Client: What is the target, and where does the binder sit?

Consultant: It is the protein phosphotransferase ChpT from Paracoccaceae. The site is the edge of a β-sheet with its neighboring loops and helices. No binder here has been made or assayed, so all structures and outcomes are computed.

Client: The target sequence is: MTEKPNVTALVAARMCHDLASPIGAVGNGVELVELTGKTLSQEGELVKDSVNAAVAKLKLFRIAFGQFNADEILNAAEISAVQTAWNVTGRIHVDFIPKQLLKTDMKTCLLILQSIQVAMPRGAKVVVKIAEGRRIIHAVGPKVTFDEALWYALTHKQIAPDIPPNMCNLRSYRRLICRCNSITAQQK

The starting 65-residue minibinder is: GLKIEIEKKGIPKDITPEFRKVVKEYKKKHDLFQYIQADIELDEDGNIDPEKSTIRVYAVSKDDN

Structure prediction before any mutation:
Amino acid sequence: MTEKPNVTALVAARMCHDLASPIGAVGNGVELVELTGKTLSQEGELVKDSVNAAVAKLKLFRIAFGQFNADEILNAAEISAVQTAWNVTGRIHVDFIPKQLLKTDMKTCLLILQSIQVAMPRGAKVVVKIAEGRRIIHAVGPKVTFDEALWYALTHKQIAPDIPPNMCNLRSYRRLICRCNSITAQQK
Amino acid sequence: GLKIEIEKKGIPKDITPEFRKVVKEYKKKHDLFQYIQADIELDEDGNIDPEKSTIRVYAVSKDDN
């Protein structure tokens, strides 16, 4: 059996690289129109917003699907940039408390954020904390829903933001250990 | 305030309909914040370790004293 490179990471990096230039060129074109001193039309504003969202999404994909050495870190400015990119494109709002964290931890956090976005369709405020080897992601909003795709995404690193085509096999992926706890209602 | 809590180690797929049923009953009388708290540990390959990770899903009344 031959050793195989991480194909998902290689494909994602190539796609992000190939898309960055044409998307950037469109963004530069919109900027040039604005430099003429005229306001953008309604159609031009839509194009501008769409390009900005696409650029932000590419930034997120490079981290979410990238390959990193175990010692690679993000500094505070890089974390802030990821947070901004997420908050421009996502339905949930995220606050990363750490001022330094491993790229592998950010990759994990981004995958969990995607799952939370699906789980909380009416939005959420999310706080990410990493301390003493613990990765705590805490989300609050008006509604929480779960389904099999969320649990699959949380436990299988090969899940991209896109759901696998064979969703009918989700039952085979539900063999995670579950320790039942009581449901309680408390009133203070 | 009122707190409704389901906590499972691993994947709580089977508890999501139960959580929603209980929350729906209490929403008749209370505004509720709903929460996910994930406490994630990774295995030696850098994947989420479902046996060491915990996911809590809970709701708390907005009417805290």

Do Lys8 to Arg, Leu42 to Ile and Ile48 to Lys reduce binding? The original residues touch the target's Arg179, Arg135, and Thr108 with Leu154, respectively.

Consultant: Yes, predicted binding falls sharply, and no reliable pose emerges. A charge beside the target's nonpolar Leu154 is one possible cause.

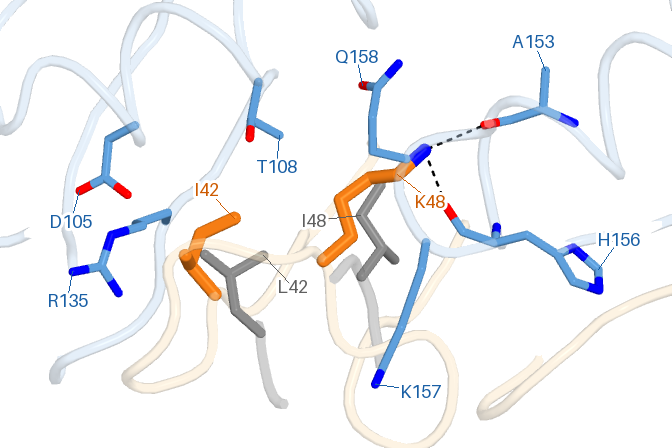
Ile48 to Lys and Leu42 to Ile near the target's Thr108 and Arg135, with old side chains gray, new ones orange and target residues blue. Each close-up shows one of several predicted models, with close polar atoms joined by dashes; some don't hold up in repeat predictions, and the text doesn't count them.

Client: Identify the impact of Lys13 to Ala, Ile36 to Asp and Ile48 to Leu. Lys13 forms a salt bridge with the target's Glu148, and Ile36 rests on its Met120 and Val144.

Consultant: Predicted binding strength decreases greatly, again without a trustworthy pose. Burying aspartate among hydrophobic groups is probably costly, though the other mutations may contribute.

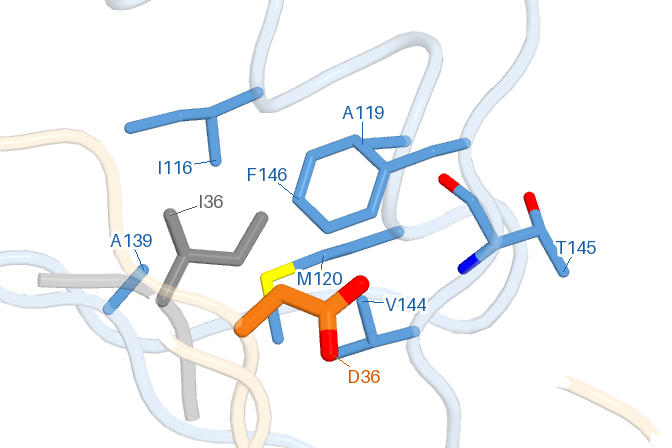
Ile36 to Asp, overlaid on the earlier pose, near the target's Met120 and Val144.

Client: Is Gly1 to Met with Ile55 to Leu a downgrade? Gly1 pairs with the target's Lys188 backbone, and Ile55 touches its Trp151.

Consultant: Yes, a predicted downgrade. Leu55 keeps Trp151 and adds the target's Phe146, but Met1 loses the backbone hydrogen bond, which may outweigh that.

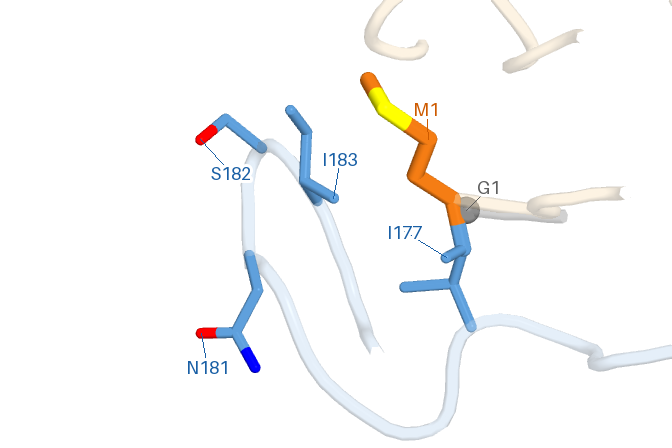
Gly1 to Met near the target's Asn181 and Ile183, with the old binder overlaid on the new pose.

Client: With Lys3 to Asp, Glu18 to Asp and Tyr58 to Phe, does it hold on as well? Lys3 and Tyr58 hydrogen-bond to the target's Gln186 and His138, and Glu18 touches its Ile183.

Consultant: No, it is expected to hold less well. The binder shifts, and all three positions lose steady contact. Phenylalanine lacks tyrosine's hydrogen-bonding hydroxyl, which may be part of the cost.

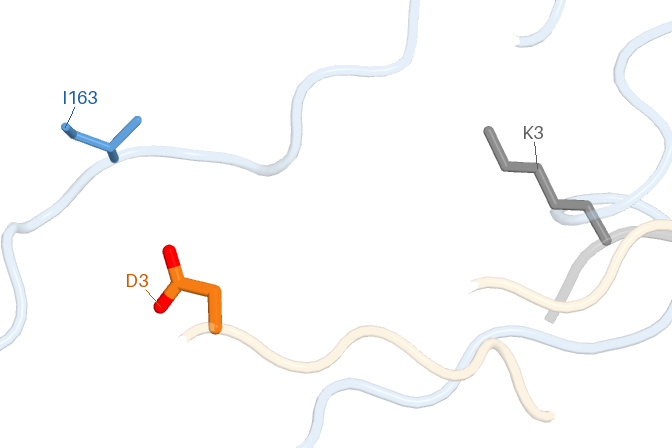
Lys3 to Asp near the target's Ile163, with the old binder overlaid on the new pose.

Client: Do Pro12 to Ile and Leu42 to His weaken or strengthen binding? Pro12 lies against the target's Trp151, Leu42 against its Arg135.

Consultant: Neither; the prediction is steady. Ile12 leaves Trp151, while His42 keeps Arg135 and hydrogen-bonds to the target's Thr108, perhaps compensating.

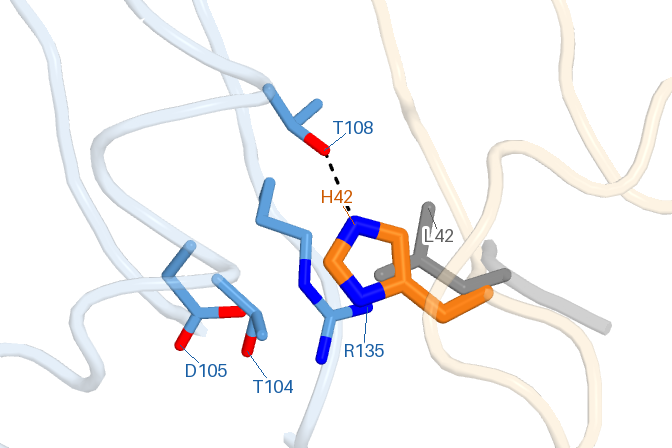
Leu42 to His near the target's Thr104, Thr108 and Arg135.

Client: Weaker or stronger: Lys8 to Leu with Asn47 to Asp? The originals touch the target's Arg179 and Lys157.

Consultant: Weaker, as modelled. The pose moves, Leu8 finds the target's Phe146, and Asp47 has no steady partner. The binder's Glu5 loses a backbone hydrogen bond, possibly outweighing the gains.

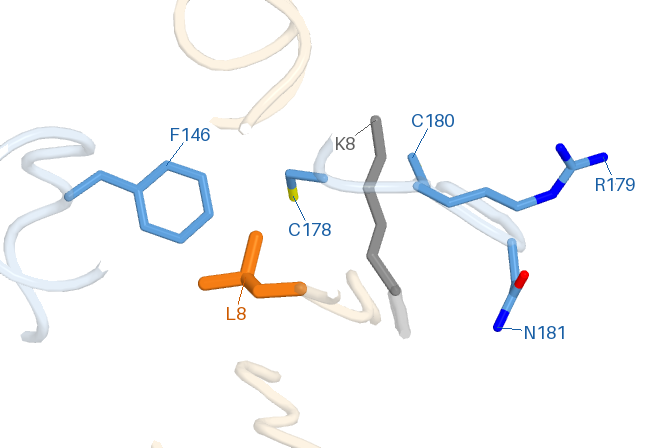
Lys8 to Leu near the target's Phe146 and Arg179.

Client: Do Leu2 to Ile, Lys27 to Arg and Leu32 to Glu reduce binding? Leu2 only grazes the target's Ala185 to Gln187, the other two its Pro142.

Consultant: No, predicted binding increases greatly, and this becomes the baseline. The binder resettles, with Ile2 on the target's Trp151 and Thr155, and the binder's Thr16 and Glu18 on the target's Lys129. Arg27 and Glu32 make no steady contact. Covering the tryptophan plausibly helps, but no mutation is isolated.

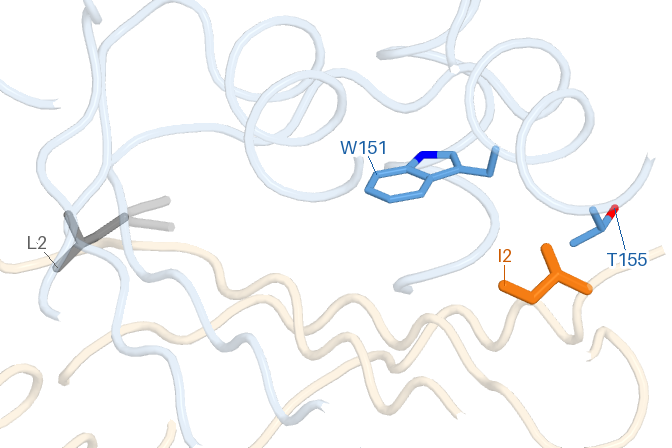
Leu2 to Ile near the target's Trp151 and Thr155, with the old binder overlaid on the new pose.

Client: What is the impact of Gln34 to Ala and Glu41 to Gln? Gln34 hydrogen-bonds to the target's backbone at Gly141 and Val144, and Glu41 touches its Arg134.

Consultant: Predicted strength is unaffected. Ala34 keeps the backbone pairing with Gly141, and Gln41 still meets Arg134, so the lost bond to Val144 seems dispensable.

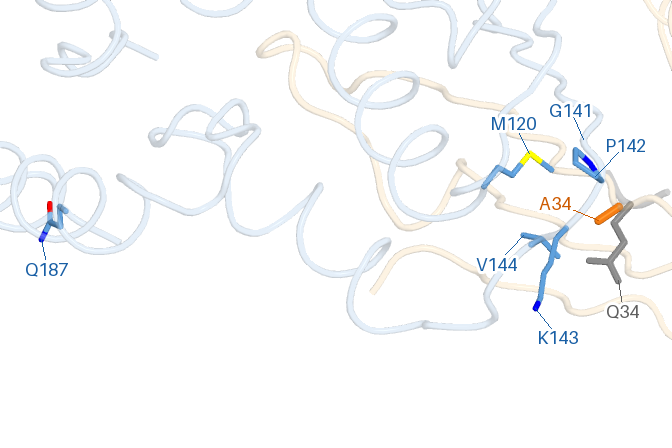
Gln34 to Ala near the target's Gly141, Lys143 and Val144.

Client: Is Ala38 to Gln with Ile48 to Thr a downgrade? Ala38 pairs with the target's Ile137 backbone, and Ile48 still sits on its Thr108 and Leu154.

Consultant: Yes, a large predicted downgrade. The binder shifts and both positions lose contact. Polar side chains probably suit these largely nonpolar spots poorly.

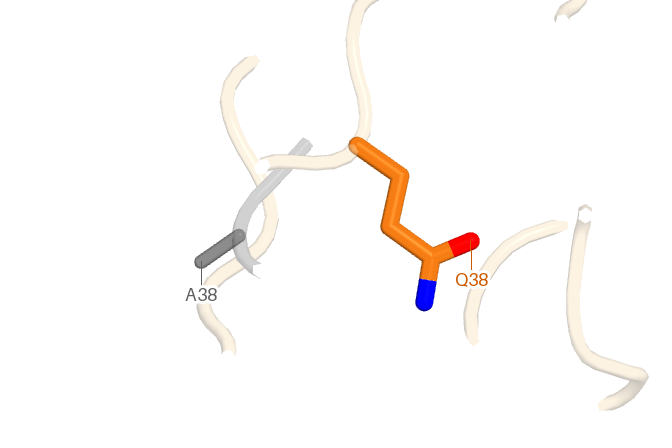
Ala38 to Gln, with the old binder overlaid on the new pose and no target residue close enough to draw.

Client: Does Ile6 to Met with Tyr26 to Phe hold on as well? Ile6 has no steady partner, and Tyr26 covers the target's Val140 and Gly141.

Consultant: Yes, just as well in the prediction. Met6 reaches the target's Phe146, and Phe26 adds its Pro142. The ring at 26 appears sufficient without the hydroxyl.

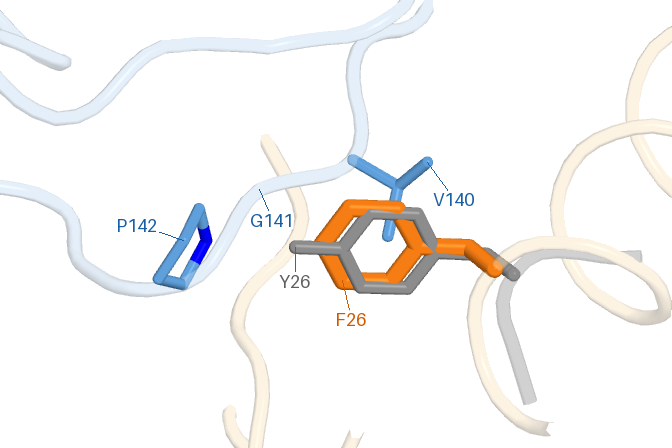
Tyr26 to Phe near the target's Val140, Gly141 and Pro142.

Client: Do Thr16 to Ser, Val57 to Ile and Asn65 to Gln weaken or strengthen binding? Thr16 touches the target's Lys129 and Ile136, Val57 its Val144 and Phe146, and Asn65 nothing steadily.

Consultant: Neither; computed binding is level. Ser16 only brushes Lys129, Gln65 stays free, and Ile57 keeps both partners, suggesting room for a larger hydrophobic group.

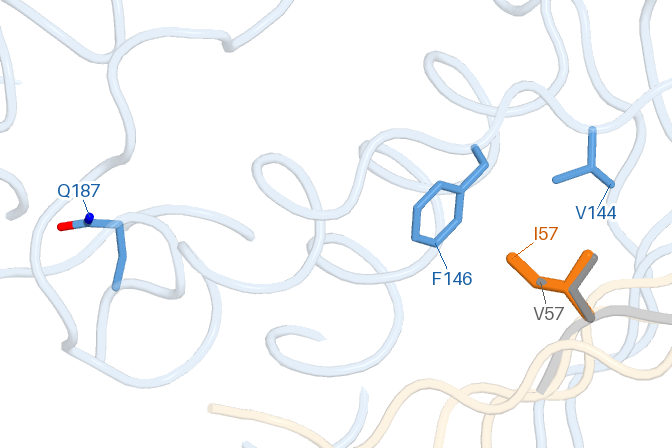
Val57 to Ile near the target's Val144 and Phe146.

Client: Weaker or stronger: Ala38 to Leu, Glu41 to Ala and Val57 to Met? These sit by the target's Ile137, Arg134, and Val144 with Phe146, respectively.

Consultant: Neither, as modelled. Leu38 keeps the backbone pairing and reaches the target's Ile112, Ile116 and Trp151. Met57 keeps its partners, while Ala41 mostly lets go. Position 38 evidently accepts nonpolar bulk, though the extra packing brings no net gain.

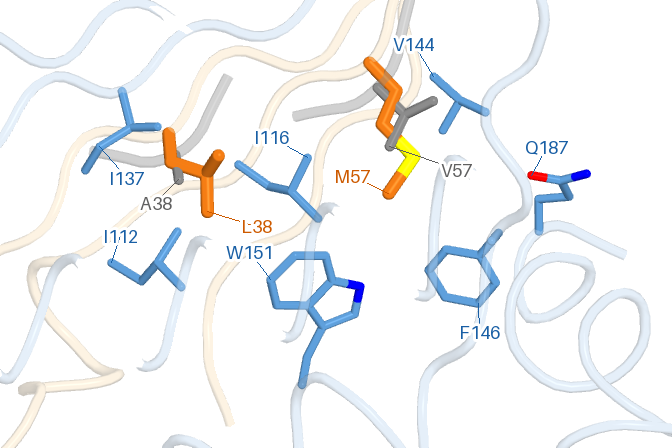
Ala38 to Leu and Val57 to Met near the target's Ile112, Ile137, Phe146 and Trp151.

Client: Do Glu41 to Asp and Ile48 to Trp reduce binding? The originals contact the target's Arg134, and its Thr108 and Leu154.

Consultant: Yes, predicted binding drops steeply. Asp41 hardly reaches Arg134. Trp48 touches more of the target, including Leu111 and Ile112, but the binder's Ile2 and Leu42 lose packing. The bulky ring may crowd them away.

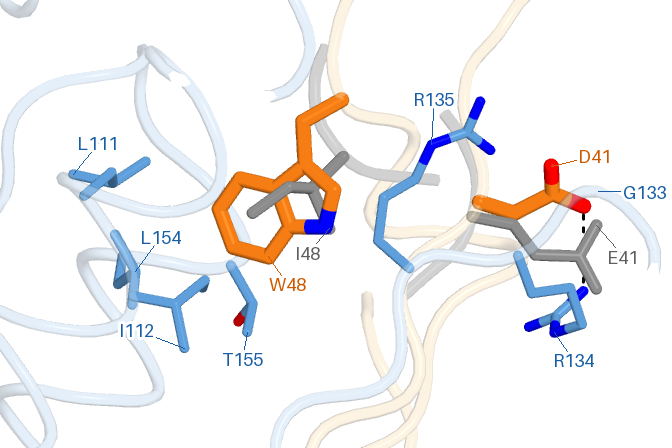
Ile48 to Trp and Glu41 to Asp near the target's Ile112, Arg134 and Leu154.

Client: Identify the impact of Thr16 to Ile and Glu18 to Arg. Both originals touch the target's Lys129, Glu18 through a salt bridge.

Consultant: Predicted strength decreases sharply, with no dependable pose. Arginine would put like charges together, a likely cause, though Ile16 could share the blame.

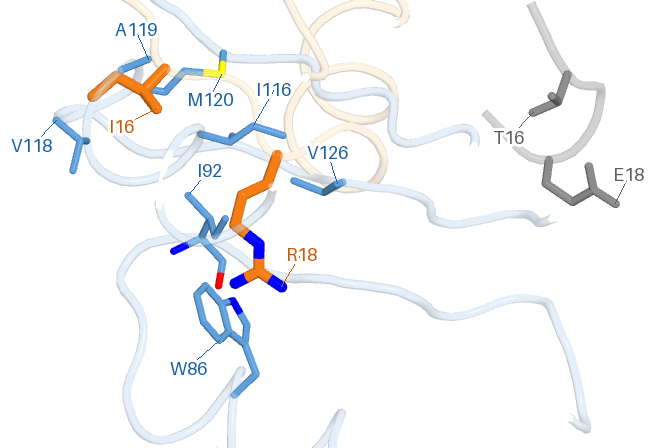
Thr16 to Ile and Glu18 to Arg, overlaid on the earlier pose, near the target's Ile92, Val118 and Val126.

Client: Is Glu18 to Asp with Ile48 to His a downgrade? Glu18 meets the target's Ile97 and Lys129, Ile48 its Thr108 and Leu154.

Consultant: Yes, a severe predicted downgrade. The pose moves, Asp18 keeps only Ile97, and His48 just skims Leu154. Aspartate may be too short for the salt bridge, and histidine a poor fit.

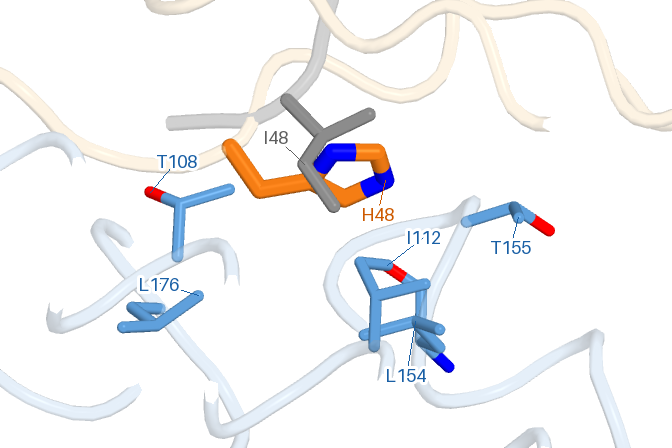
Ile48 to His near the target's Thr108 and Leu154.

Client: Does Tyr35 to Ile with Glu41 to Val hold on as well? Tyr35 touches the target's Val140, Glu41 its Arg134.

Consultant: Yes, and even better in the prediction, so both mutations are kept. Ile35 stays on Val140, Val41 scarcely contacts the target, and the binder's Ala38 now packs against the target's Ile137. These small changes don't clearly explain the gain.

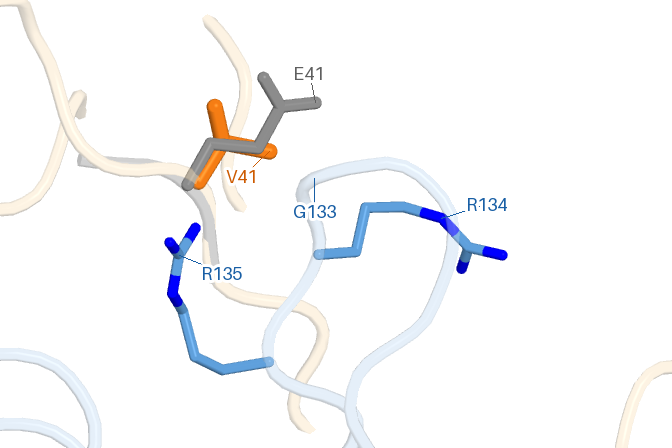
Glu41 to Val near the target's Gly133, Arg134 and Arg135.

Client: Which design is best overall?

Consultant: That variant, predicted to bind far better than the start. It carries Ile2, Arg27, Glu32, Ile35 and Val41: GIKIEIEKKGIPKDITPEFRKVVKEYRKKHDEFQIIQADIVLDEDGNIDPEKSTIRVYAVSKDDN

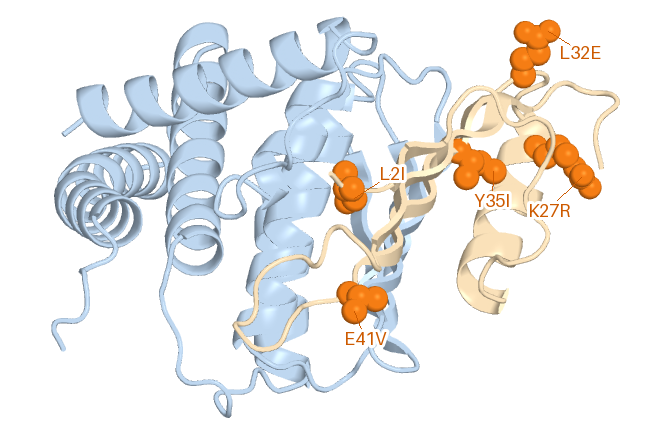
The final complex, target pale blue and binder pale orange, with side chains that differ from the start as orange spheres.

Client: What does this target want from a binder?

Consultant: The predictions favor a binder strand, residues 34 to 40, paired with the target's backbone from Gly141 to Arg135. Around it they favor nonpolar side chains: Ile36 on the target's Met120 and Val144, Ile2 and Ile55 on its Trp151, and Val57 on its Phe146. They also favor Glu18 facing the target's Lys129, and Ile48 on its Thr108 and Leu154. Every variant replacing Ile48 fares far worse, though always with other mutations present.

Binder positions 26, 34, 41 and 57 tolerate some change, and 38 accepts alanine or leucine. The predictions argue against charge at 36, a polar residue at 38, shortening or reversing the charge of Glu18, and adding bulk merely to gain contacts.